# Tuning a minibinder against a DinB-like protein

The target was a DinB-like domain-containing protein from Bacillales: MDVRFPIGEFEAPTNSTLVDVKQWMSEIEAYSDQLKETVHQLSDEQLERCYREGSWTVRQLVHHIADSQINLYERLKMALTEVDVTAFMFNQERWAELPDSKLPMQVSIAILEGLNQRVVEMGNHVTEGELNRSIKLSDGSNVPVSELLAKLSWHERHHLEHIKIALSDQGVSKE

The starting binder had 72 residues: GMKLSKYATKPSRYAIKLMEELIKDPDFKDYPGKDKAYELLKIAKSAKAKPKDFDELRKVLKKARNKIFDGK

Modelled complex:
């Protein structure tokens, strides 16, 4: 189908329950081991592979996953603690071109290991009332806690599939 | 574009900027919702835009950004 959405597009949840949250936290809790197994002992050539022509490399994808989790994590904390505060939206394409995206991917794997544990702890204690709290983004849109928790699970799993495709026979080399 | 509506608050102007950048993305030409995005951008940049027009722009912008950027 469309290799850009190997597990389907993200769908913002509606009418979420704590059962849904428990499911997402289970997915996040298991994620770091899945990533590490997938990227175990990659060569430099493998780190430069892409899942389609023009996409990010495996190295960039790992760093992007960490960048996105950081942003979602901070938004989650703000949504749970603040009233009438705005979070800024990051420019993911420009971030992927900054020099830290050339570091060994292990740096971002370490970030994900620690950050995802903290996300799981927060999610395991969220109340139903808190699911409807929200954070405003700099474009004026609102994002509820339930959507942030769902995206924290979906986004890293989405890009893990891109990494698997890049490392498979279907992957392409970035020149 | 220089004569934005009196309802074009700072967040609304940023949403306009984000949509303007998005329509220049190479993947936008194949985005199924592009005609709606162009229509809403034109409305949002007019002097007569109302708060509901900016709400609709933000809704379409979110959907379009998710489709294009999550697929990078």
């Amino acid at each position: 189908m469309d290799v850009r959405f190997p597990i389907g597009e993200f769908e913002a949840p509606t009418n979420s329950t704590l059962v849904d949250v428990k499911q997402w936290m289970s997915e996040i809790e298991a994620y770091s081991d899945q990533l590490k197994e997938t990227v175990h002992q990659l060569s430099d050539e493998q780190l430069e592979r892409c899942y389609r022509e023009g996409s990010w490399t495996v190295r960039q994808l790992v760093h992007h996953i960490a960048d996105s989790q950081i942003n979602l994590y901070e938004r989650l904390k703000m949504a749970l603690t603040e009233v009438d505060v705005t979070a800024f939206m990051f420019n993911q394409e420009r971030w992927a071109e900054l020099p830290d995206s050339k570091l060994p991917m292990q740096v971002s794997i370490a970030i994900l290991e620690g950050l995802n544990q903290r996300v799981v702890e927060m999610g395991n204690h969220v109340t139903e009332g808190e699911l409807n709290r929200s954070i405003k983004l700099s474009d004026g849109s609102n994002v509820p806690v339930s959507e942030l928790l769902a995206k924290l699970s979906w986004h890293e799993r989405h890009h893990l599939e891109h990494i698997k495709i890049a490392l498979s026979d279907q992957g392409v080399s970035k020149e | 574009g220089m004569k934005l509506s009196k309802y074009a608050t700072k967040p609304s102007r940023y949403a306009i900027k984000l949509m303007e950048e998005l329509i220049k993305d190479p993947d936008f030409k194949d985005y199924p919702g592009k005609d709606k995005a162009y229509e809403l951008l034109k409305i949002a940049k007019s002097a007569k835009a109302k708060p509901k027009d900016f709400d609709e722009l933000r809704k379409v912008l979110k959907k379009a950004r998710n489709k294009i950027f999550d697929g990078k």

On one side of the site, a target loop carrying Ser138 and Asp139 faced the binder's first and fourth helices. On the other, the binder's C-terminal tail lay near the target's Arg4, Tyr51, Arg52 and a group of histidines. All structures and binding effects described here were computed, not measured. Each mutant of the binder was compared with the incumbent, the best design up to that point.

## The first and fourth helices

The first mutant changed arginine 58 to glutamate and arginine 65 to aspartate, and its predicted binding was weaker. Arg58 had hydrogen-bonded to the backbone of the target's Asp139 and rested against Gly140 and Ser141, whereas Glu58 touched only Asp139. Asp65 traded contact with the target's Met89 for a hydrogen bond to Gln92, and the binder shifted. An acid beside Asp139 may have been unfavorable, though neither mutation was tested alone.

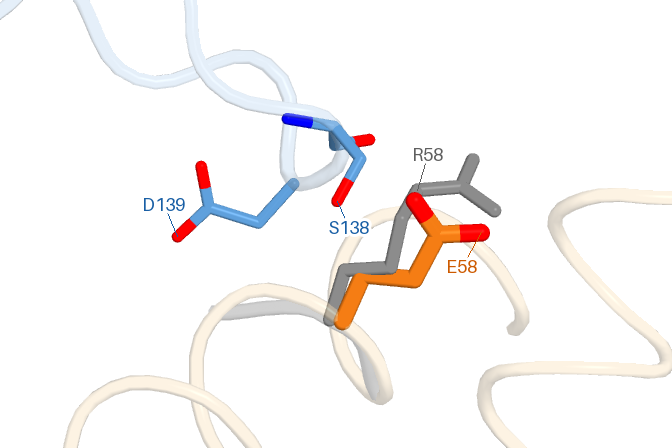
Arginine 58 to glutamate near the target's Ser138 and Asp139, with the old binder overlaid on the new pose; old side chains are gray, new ones orange and target residues blue. Only one of the repeated predictions is pictured each time, with dashes for its possible hydrogen bonds; the text follows the consensus of the predictions, so the two can differ.

Changing tyrosine 14 to threonine, alanine 15 to arginine and aspartate 70 to valine lowered predicted affinity sharply. Tyr14 had leaned on the target's Ser138 and Asp139, which Ala15 only grazed. Asp70 had lain against the target's Phe5 and Trp154 and formed a salt bridge with Lys151. The mutant could not be placed reliably, so its contacts offered no explanation.

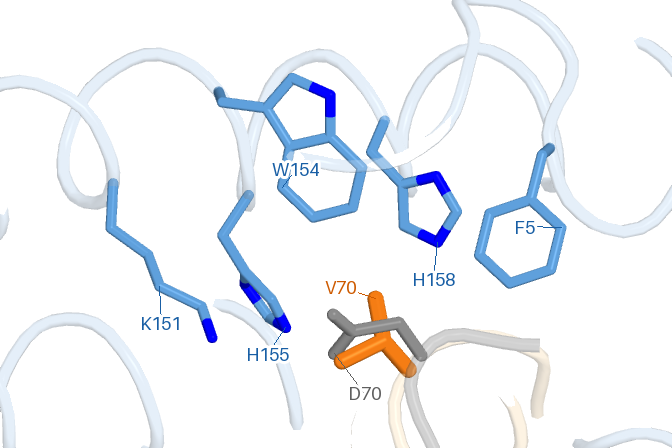
Aspartate 70 to valine, with the target's Phe5, Lys151, Trp154 and His158.

Leucine 18 to arginine with asparagine 66 to tryptophan also underperformed badly in silico. Leu18 had made a hydrophobic contact with the target's Met89, while Asn66 had sat at the edge of Phe5 and Lys151. The new binding mode was uncertain. Charge beside methionine or the bulk of tryptophan could have been responsible.

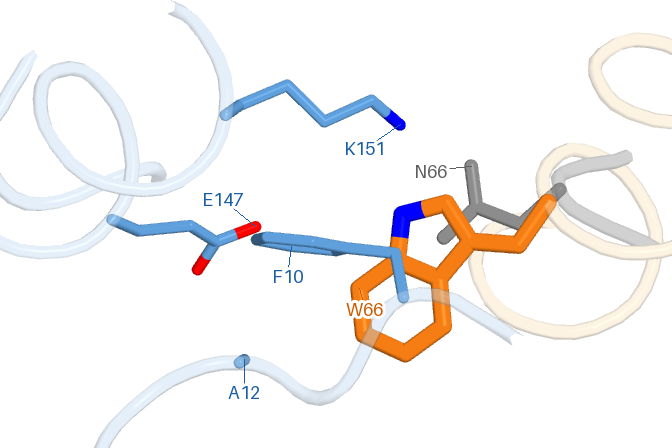
Asparagine 66 to tryptophan, near the target's Phe10, Glu147 and Lys151.

## The tail and the Asp139 loop

The next mutant combined alanine 15 to methionine, phenylalanine 69 to asparagine and lysine 72 to alanine, and it outperformed the incumbent in silico. Met15 reached the target's Asp139 more fully, while Asn69 largely withdrew from Gln92 and Glu93. Position 72 gave up a salt bridge with the target's Glu93 and a backbone hydrogen bond to Tyr51. As alanine, it settled against Trp56 and bonded through its backbone to His155.

The binder's Asn66 also gained contact with the target's Phe5 and a hydrogen bond to Glu9. The tail seemed to have found a better seat, although no single mutation could take the credit. All three were carried forward.

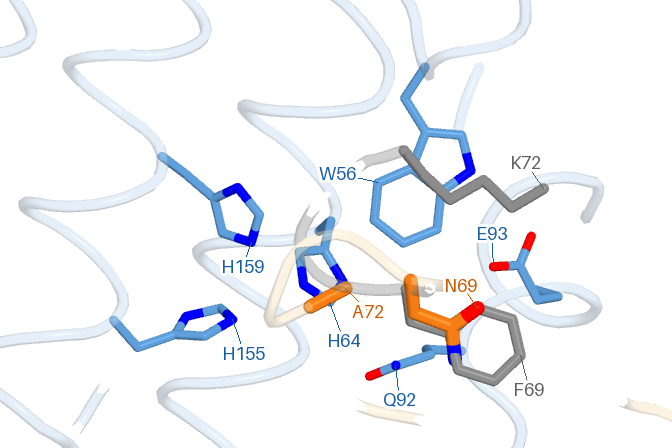
Lysine 72 to alanine and phenylalanine 69 to asparagine near the target's Trp56, Gln92, Glu93 and His155, with the old binder overlaid on the new pose.

Glycine 71 to serine weakened predicted binding. The glycine had only brushed the target's Phe5, Trp154 and nearby histidines. Serine pressed against Trp154, but the binder's Asn66 lost its hold on Phe5 and Glu9. Even a small side chain here may have disturbed the path of the tail.

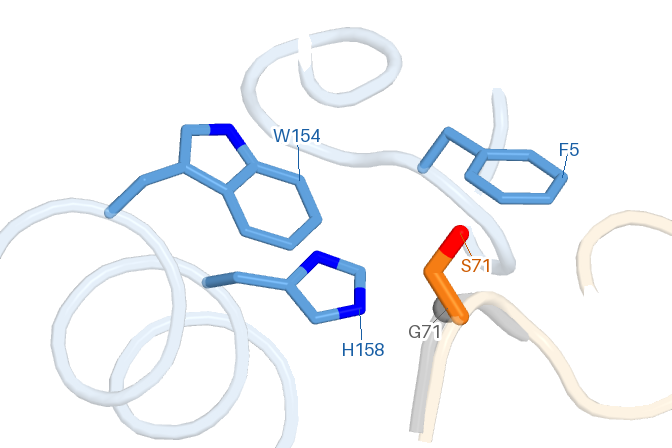
Glycine 71 to serine, beside the target's Phe5, Trp154 and His158.

With proline 11 changed to glutamate, predicted affinity was higher. Glutamate preserved proline's contacts with the target's Asp139 and Gly140 and added a salt bridge to Lys136. That charge pair was the likely source of the gain, and this mutant became the incumbent.

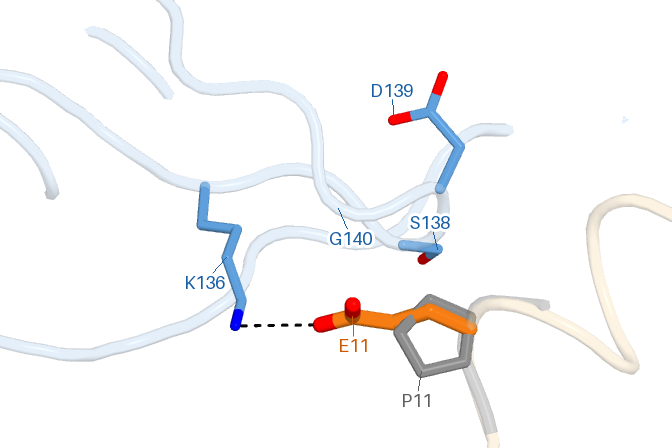
Proline 11 to glutamate, with the target's Lys136, Asp139 and Gly140.

Aspartate 70 to phenylalanine underperformed in silico. By this stage Asp70 had different partners than at the start: it formed salt bridges with the target's Arg4 and Arg52 and a hydrogen bond with Tyr51. Phenylalanine kept the backbone bond to His158 but lay among Phe5, Trp154 and His155. Those aromatic contacts apparently did not repay the loss of the polar network.

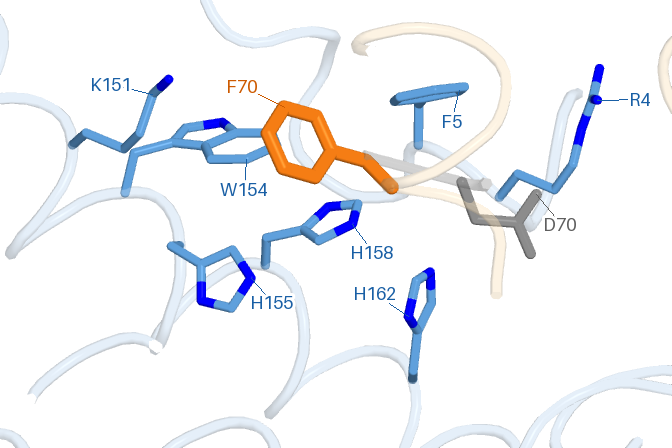
Aspartate 70 to phenylalanine, among the target's Arg4, Phe5, Trp154 and His158.

Predicted binding was much weaker for arginine 58 to lysine together with alanine 72 to asparagine. Lys58 retained only the target's Gly140, losing the hydrogen bond to Asp139. Asn72 stayed against the target's Trp56 and added a backbone bond to His64, but the binder's Asn66 again let go of Phe5 and Glu9. Either mutation could have caused the decline.

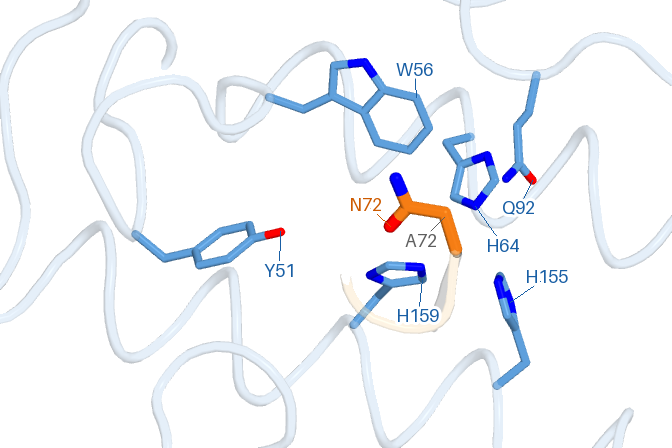
Alanine 72 to asparagine, near the target's Trp56, His64 and His155.

Methionine 15 to asparagine, paired with leucine 18 to alanine, strengthened predicted binding. Asn15 stayed against the target's Asp139 and added a hydrogen bond to its backbone, which methionine's side chain could not supply. Leu18 had by then only skimmed the target's Met89, and Ala18 made no lasting contact. The binder's Tyr14 regained contact with Asp139, while Arg58 lost its hydrogen bond there. Asn15 may have taken over that role, though its effect was not isolated. Both mutations were kept.

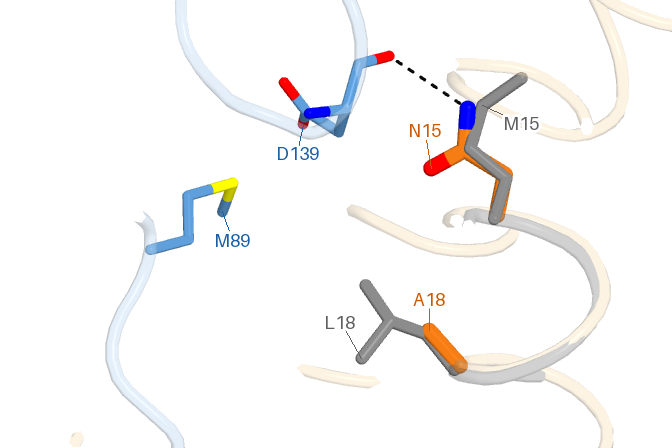
Methionine 15 to asparagine and leucine 18 to alanine, with the target's Met89 and Asp139.

## Around Arg4, Arg52 and the histidines

Glycine 71 to tryptophan brought a large drop in predicted affinity. Where glycine had made only faint contact, tryptophan lay against the target's Trp56, Gln92 and Glu93 and made backbone bonds to His64 and His159. However, the binder's Asp27 lost its salt bridge to Arg52, and Asn66 lost Phe5 and Glu9. Together with the serine result, this suggested that the tail needed glycine's small size or backbone freedom.

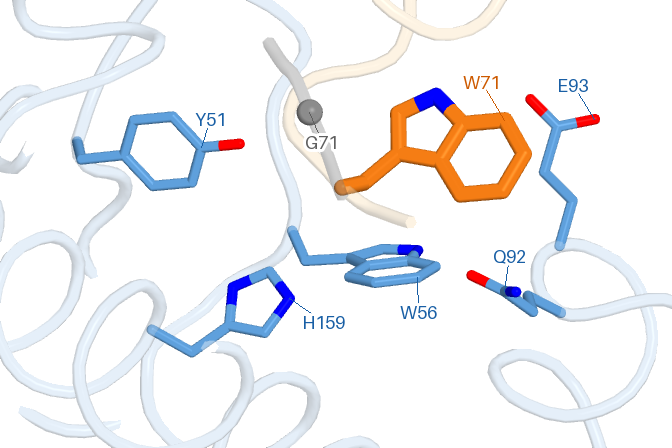
Glycine 71 to tryptophan near the target's Trp56, Gln92 and Glu93, with the old binder overlaid on the new pose.

A mutant with lysine 67 changed to alanine and aspartate 70 to asparagine underperformed by a wide margin in silico. The mutations removed the charges that had paired Lys67 with the target's Glu9 and Asp70 with its Arg4 and Arg52. No dependable binding mode emerged, and this mutant could not show which loss mattered more.

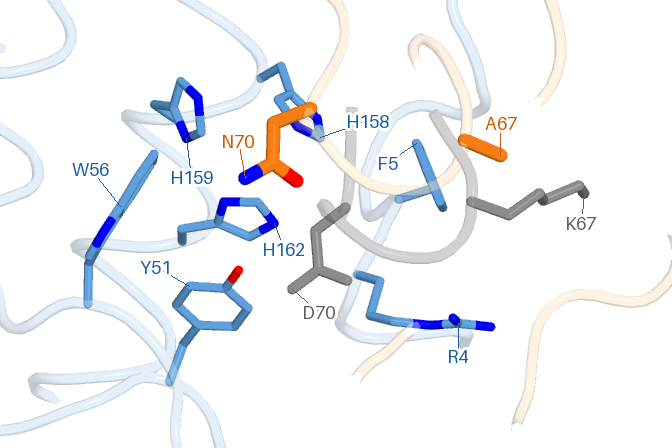
Aspartate 70 to asparagine and lysine 67 to alanine, with the target's Arg4, Phe5, Tyr51 and His158.

Aspartate 27 to glutamate, in the binder's second helix, left predicted binding essentially unchanged. Both acids formed salt bridges with the target's Arg4 and Arg52, whose flexible side chains presumably accommodated the extra length. The incumbent kept Asp27.

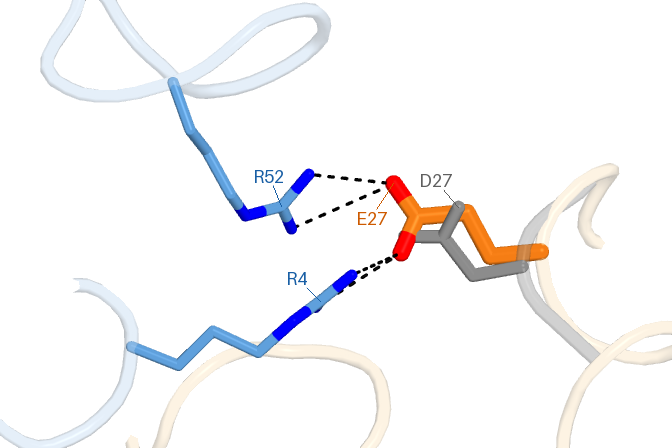
Aspartate 27 to glutamate, facing the target's Arg4 and Arg52.

On its own, aspartate 70 to asparagine made predicted binding far weaker. Asparagine is nearly the same shape as aspartate but cannot form its salt bridges with the target's Arg4 and Arg52, and the mutant's placement was again unreliable. This pointed to the negative charge as important, and showed that the mutation could have accounted for the earlier double mutant's decline without any help from position 67.

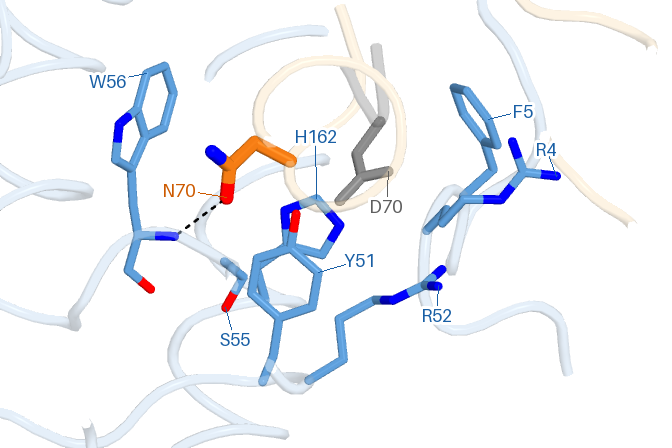
Aspartate 70 to asparagine, near the target's Arg4, Tyr51 and Arg52.

Three conservative mutations came next: asparagine 15 to glutamine, arginine 58 to lysine and aspartate 70 to glutamate. Predicted affinity was much lower. Gln15 kept the hydrogen bond to the target's Asp139 but no longer nestled against it, and Lys58 drew back from Gly140. Glu70 preserved both salt bridges and the bonds to the target's Tyr51 and His158. These modest contact changes did not explain so large a decline.

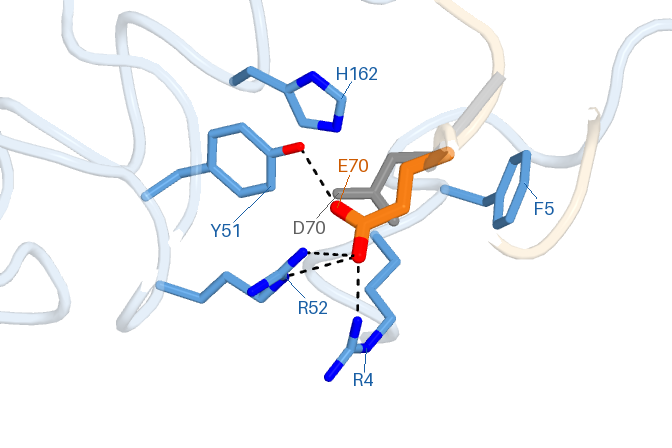
Aspartate 70 to glutamate, with the target's Arg4, Tyr51 and Arg52.

## Both ends of the interface

The combination of glutamate 11 to methionine, aspartate 27 to glutamate and alanine 72 to lysine underperformed in silico. Met11 still touched the target's Lys136, Asp139 and Gly140, but without the salt bridge. Lys72 stayed by the target's Trp56 and added contacts that included a salt bridge to Glu93. Glu27 kept its partners and had been neutral alone, so positions 11 and 72 were the likelier causes.

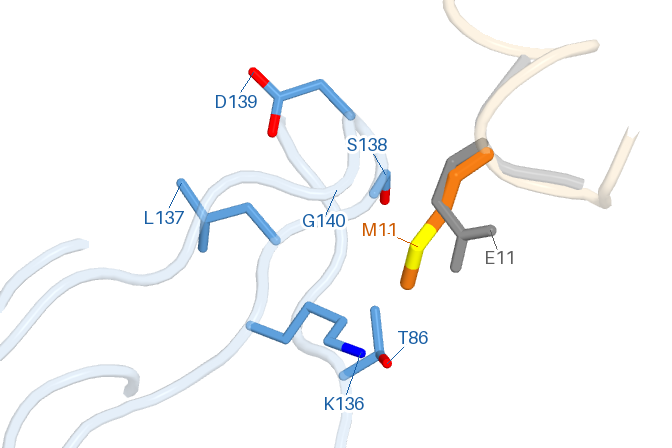
Glutamate 11 to methionine, beside the target's Lys136, Asp139 and Gly140.

For aspartate 70 to leucine, predicted binding was far weaker. Like phenylalanine, leucine left the target's Arg4, Tyr51 and Arg52 for Phe5 and Trp154, while keeping the backbone bond to His158. Neighboring binder residues found new contacts, but Asn66 lost Phe5 and Glu9. Hydrophobic contact again seemed a poor substitute for the charge.

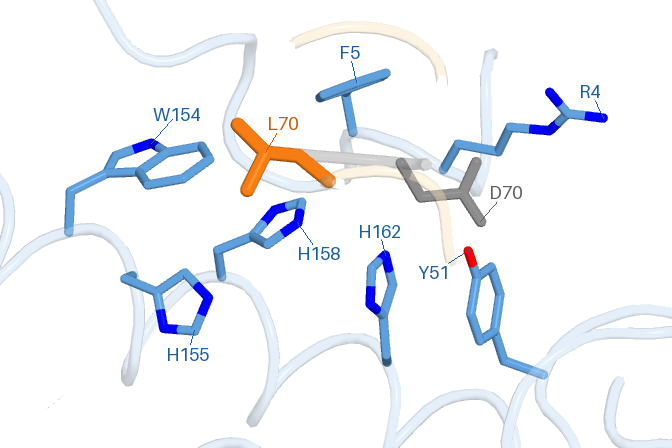
Aspartate 70 to leucine, among the target's Arg4, Phe5, Tyr51 and Trp154.

Mutating glutamate 11 to glycine, lysine 67 to arginine and alanine 72 to glycine cut predicted affinity steeply. Gly11 lost the salt bridge to the target's Lys136. Arg67 exchanged the target's Glu9 for Asp2 and came close to the like-charged Arg4. Gly72 bonded through its backbone to the target's His64 and His155 but lost contact with Trp56. Each change offered a plausible cost, and their shares could not be separated.

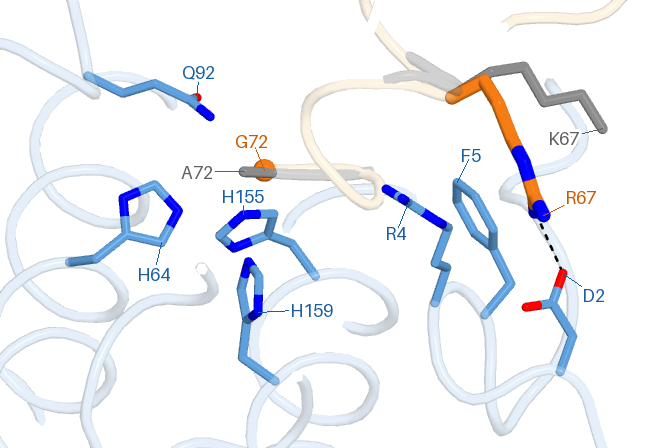
Alanine 72 to glycine and lysine 67 to arginine, with the target's Asp2, Arg4, His64 and His155.

Aspartate 27 to serine with aspartate 70 to isoleucine underperformed heavily in silico. Both acids that had paired with the target's Arg4 and Arg52 were gone, and the binder could not be positioned with confidence. The result fitted the other substitutions at position 70, but left the separate value of Asp27 unresolved.

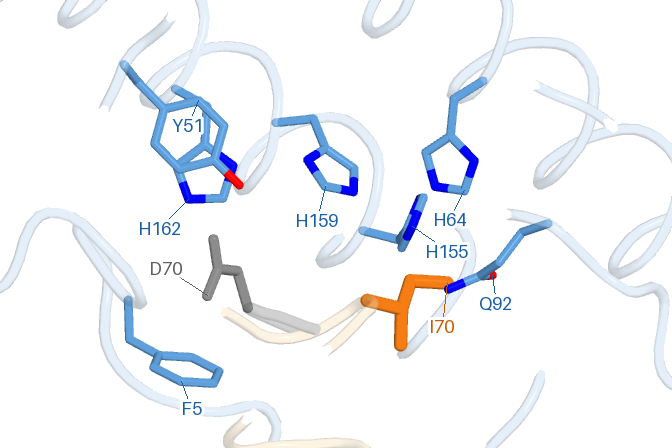
Aspartate 70 to isoleucine near the target's Phe5, Tyr51 and histidines, with the mutant overlaid on the earlier design's pose.

## The whole interface

The best design carried Glu11, Asn15, Ala18, Asn69 and Ala72. Its predicted binding was far stronger than that of the starting binder, and its interface was modelled with confidence.

Its sequence was: GMKLSKYATKESRYNIKAMEELIKDPDFKDYPGKDKAYELLKIAKSAKAKPKDFDELRKVLKKARNKINDGA

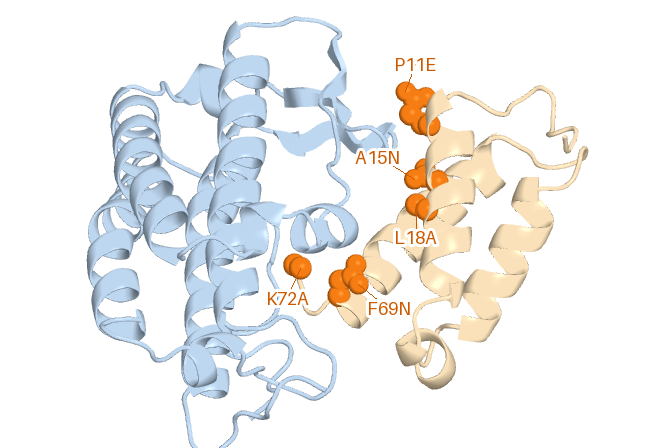
The final complex, with the target in pale blue, the binder in pale orange and side chains that differ from the start as orange spheres.

The predictions favored a binder that gripped two regions. At the target's Asp139 loop, they favored glutamate at binder position 11 to pair with Lys136. The best design supported it with Tyr14 against the target's Met89, Ser138 and Asp139, Asn15 bonding to the loop backbone, and Arg58 against Gly140, although these were never tested individually.

At the target's Arg4 and Arg52, the clearest preference was for aspartate at binder position 70, accompanied by either acid at 27. Nearby, the binder's Asn66 and Lys67 engaged the target's Glu9, Gly71 suited the tail best, and a small Ala72 fitted against Trp56. The predictions argued against neutral or hydrophobic residues at 70, added side chains at 71, and new tail contacts that came at the expense of the existing polar network.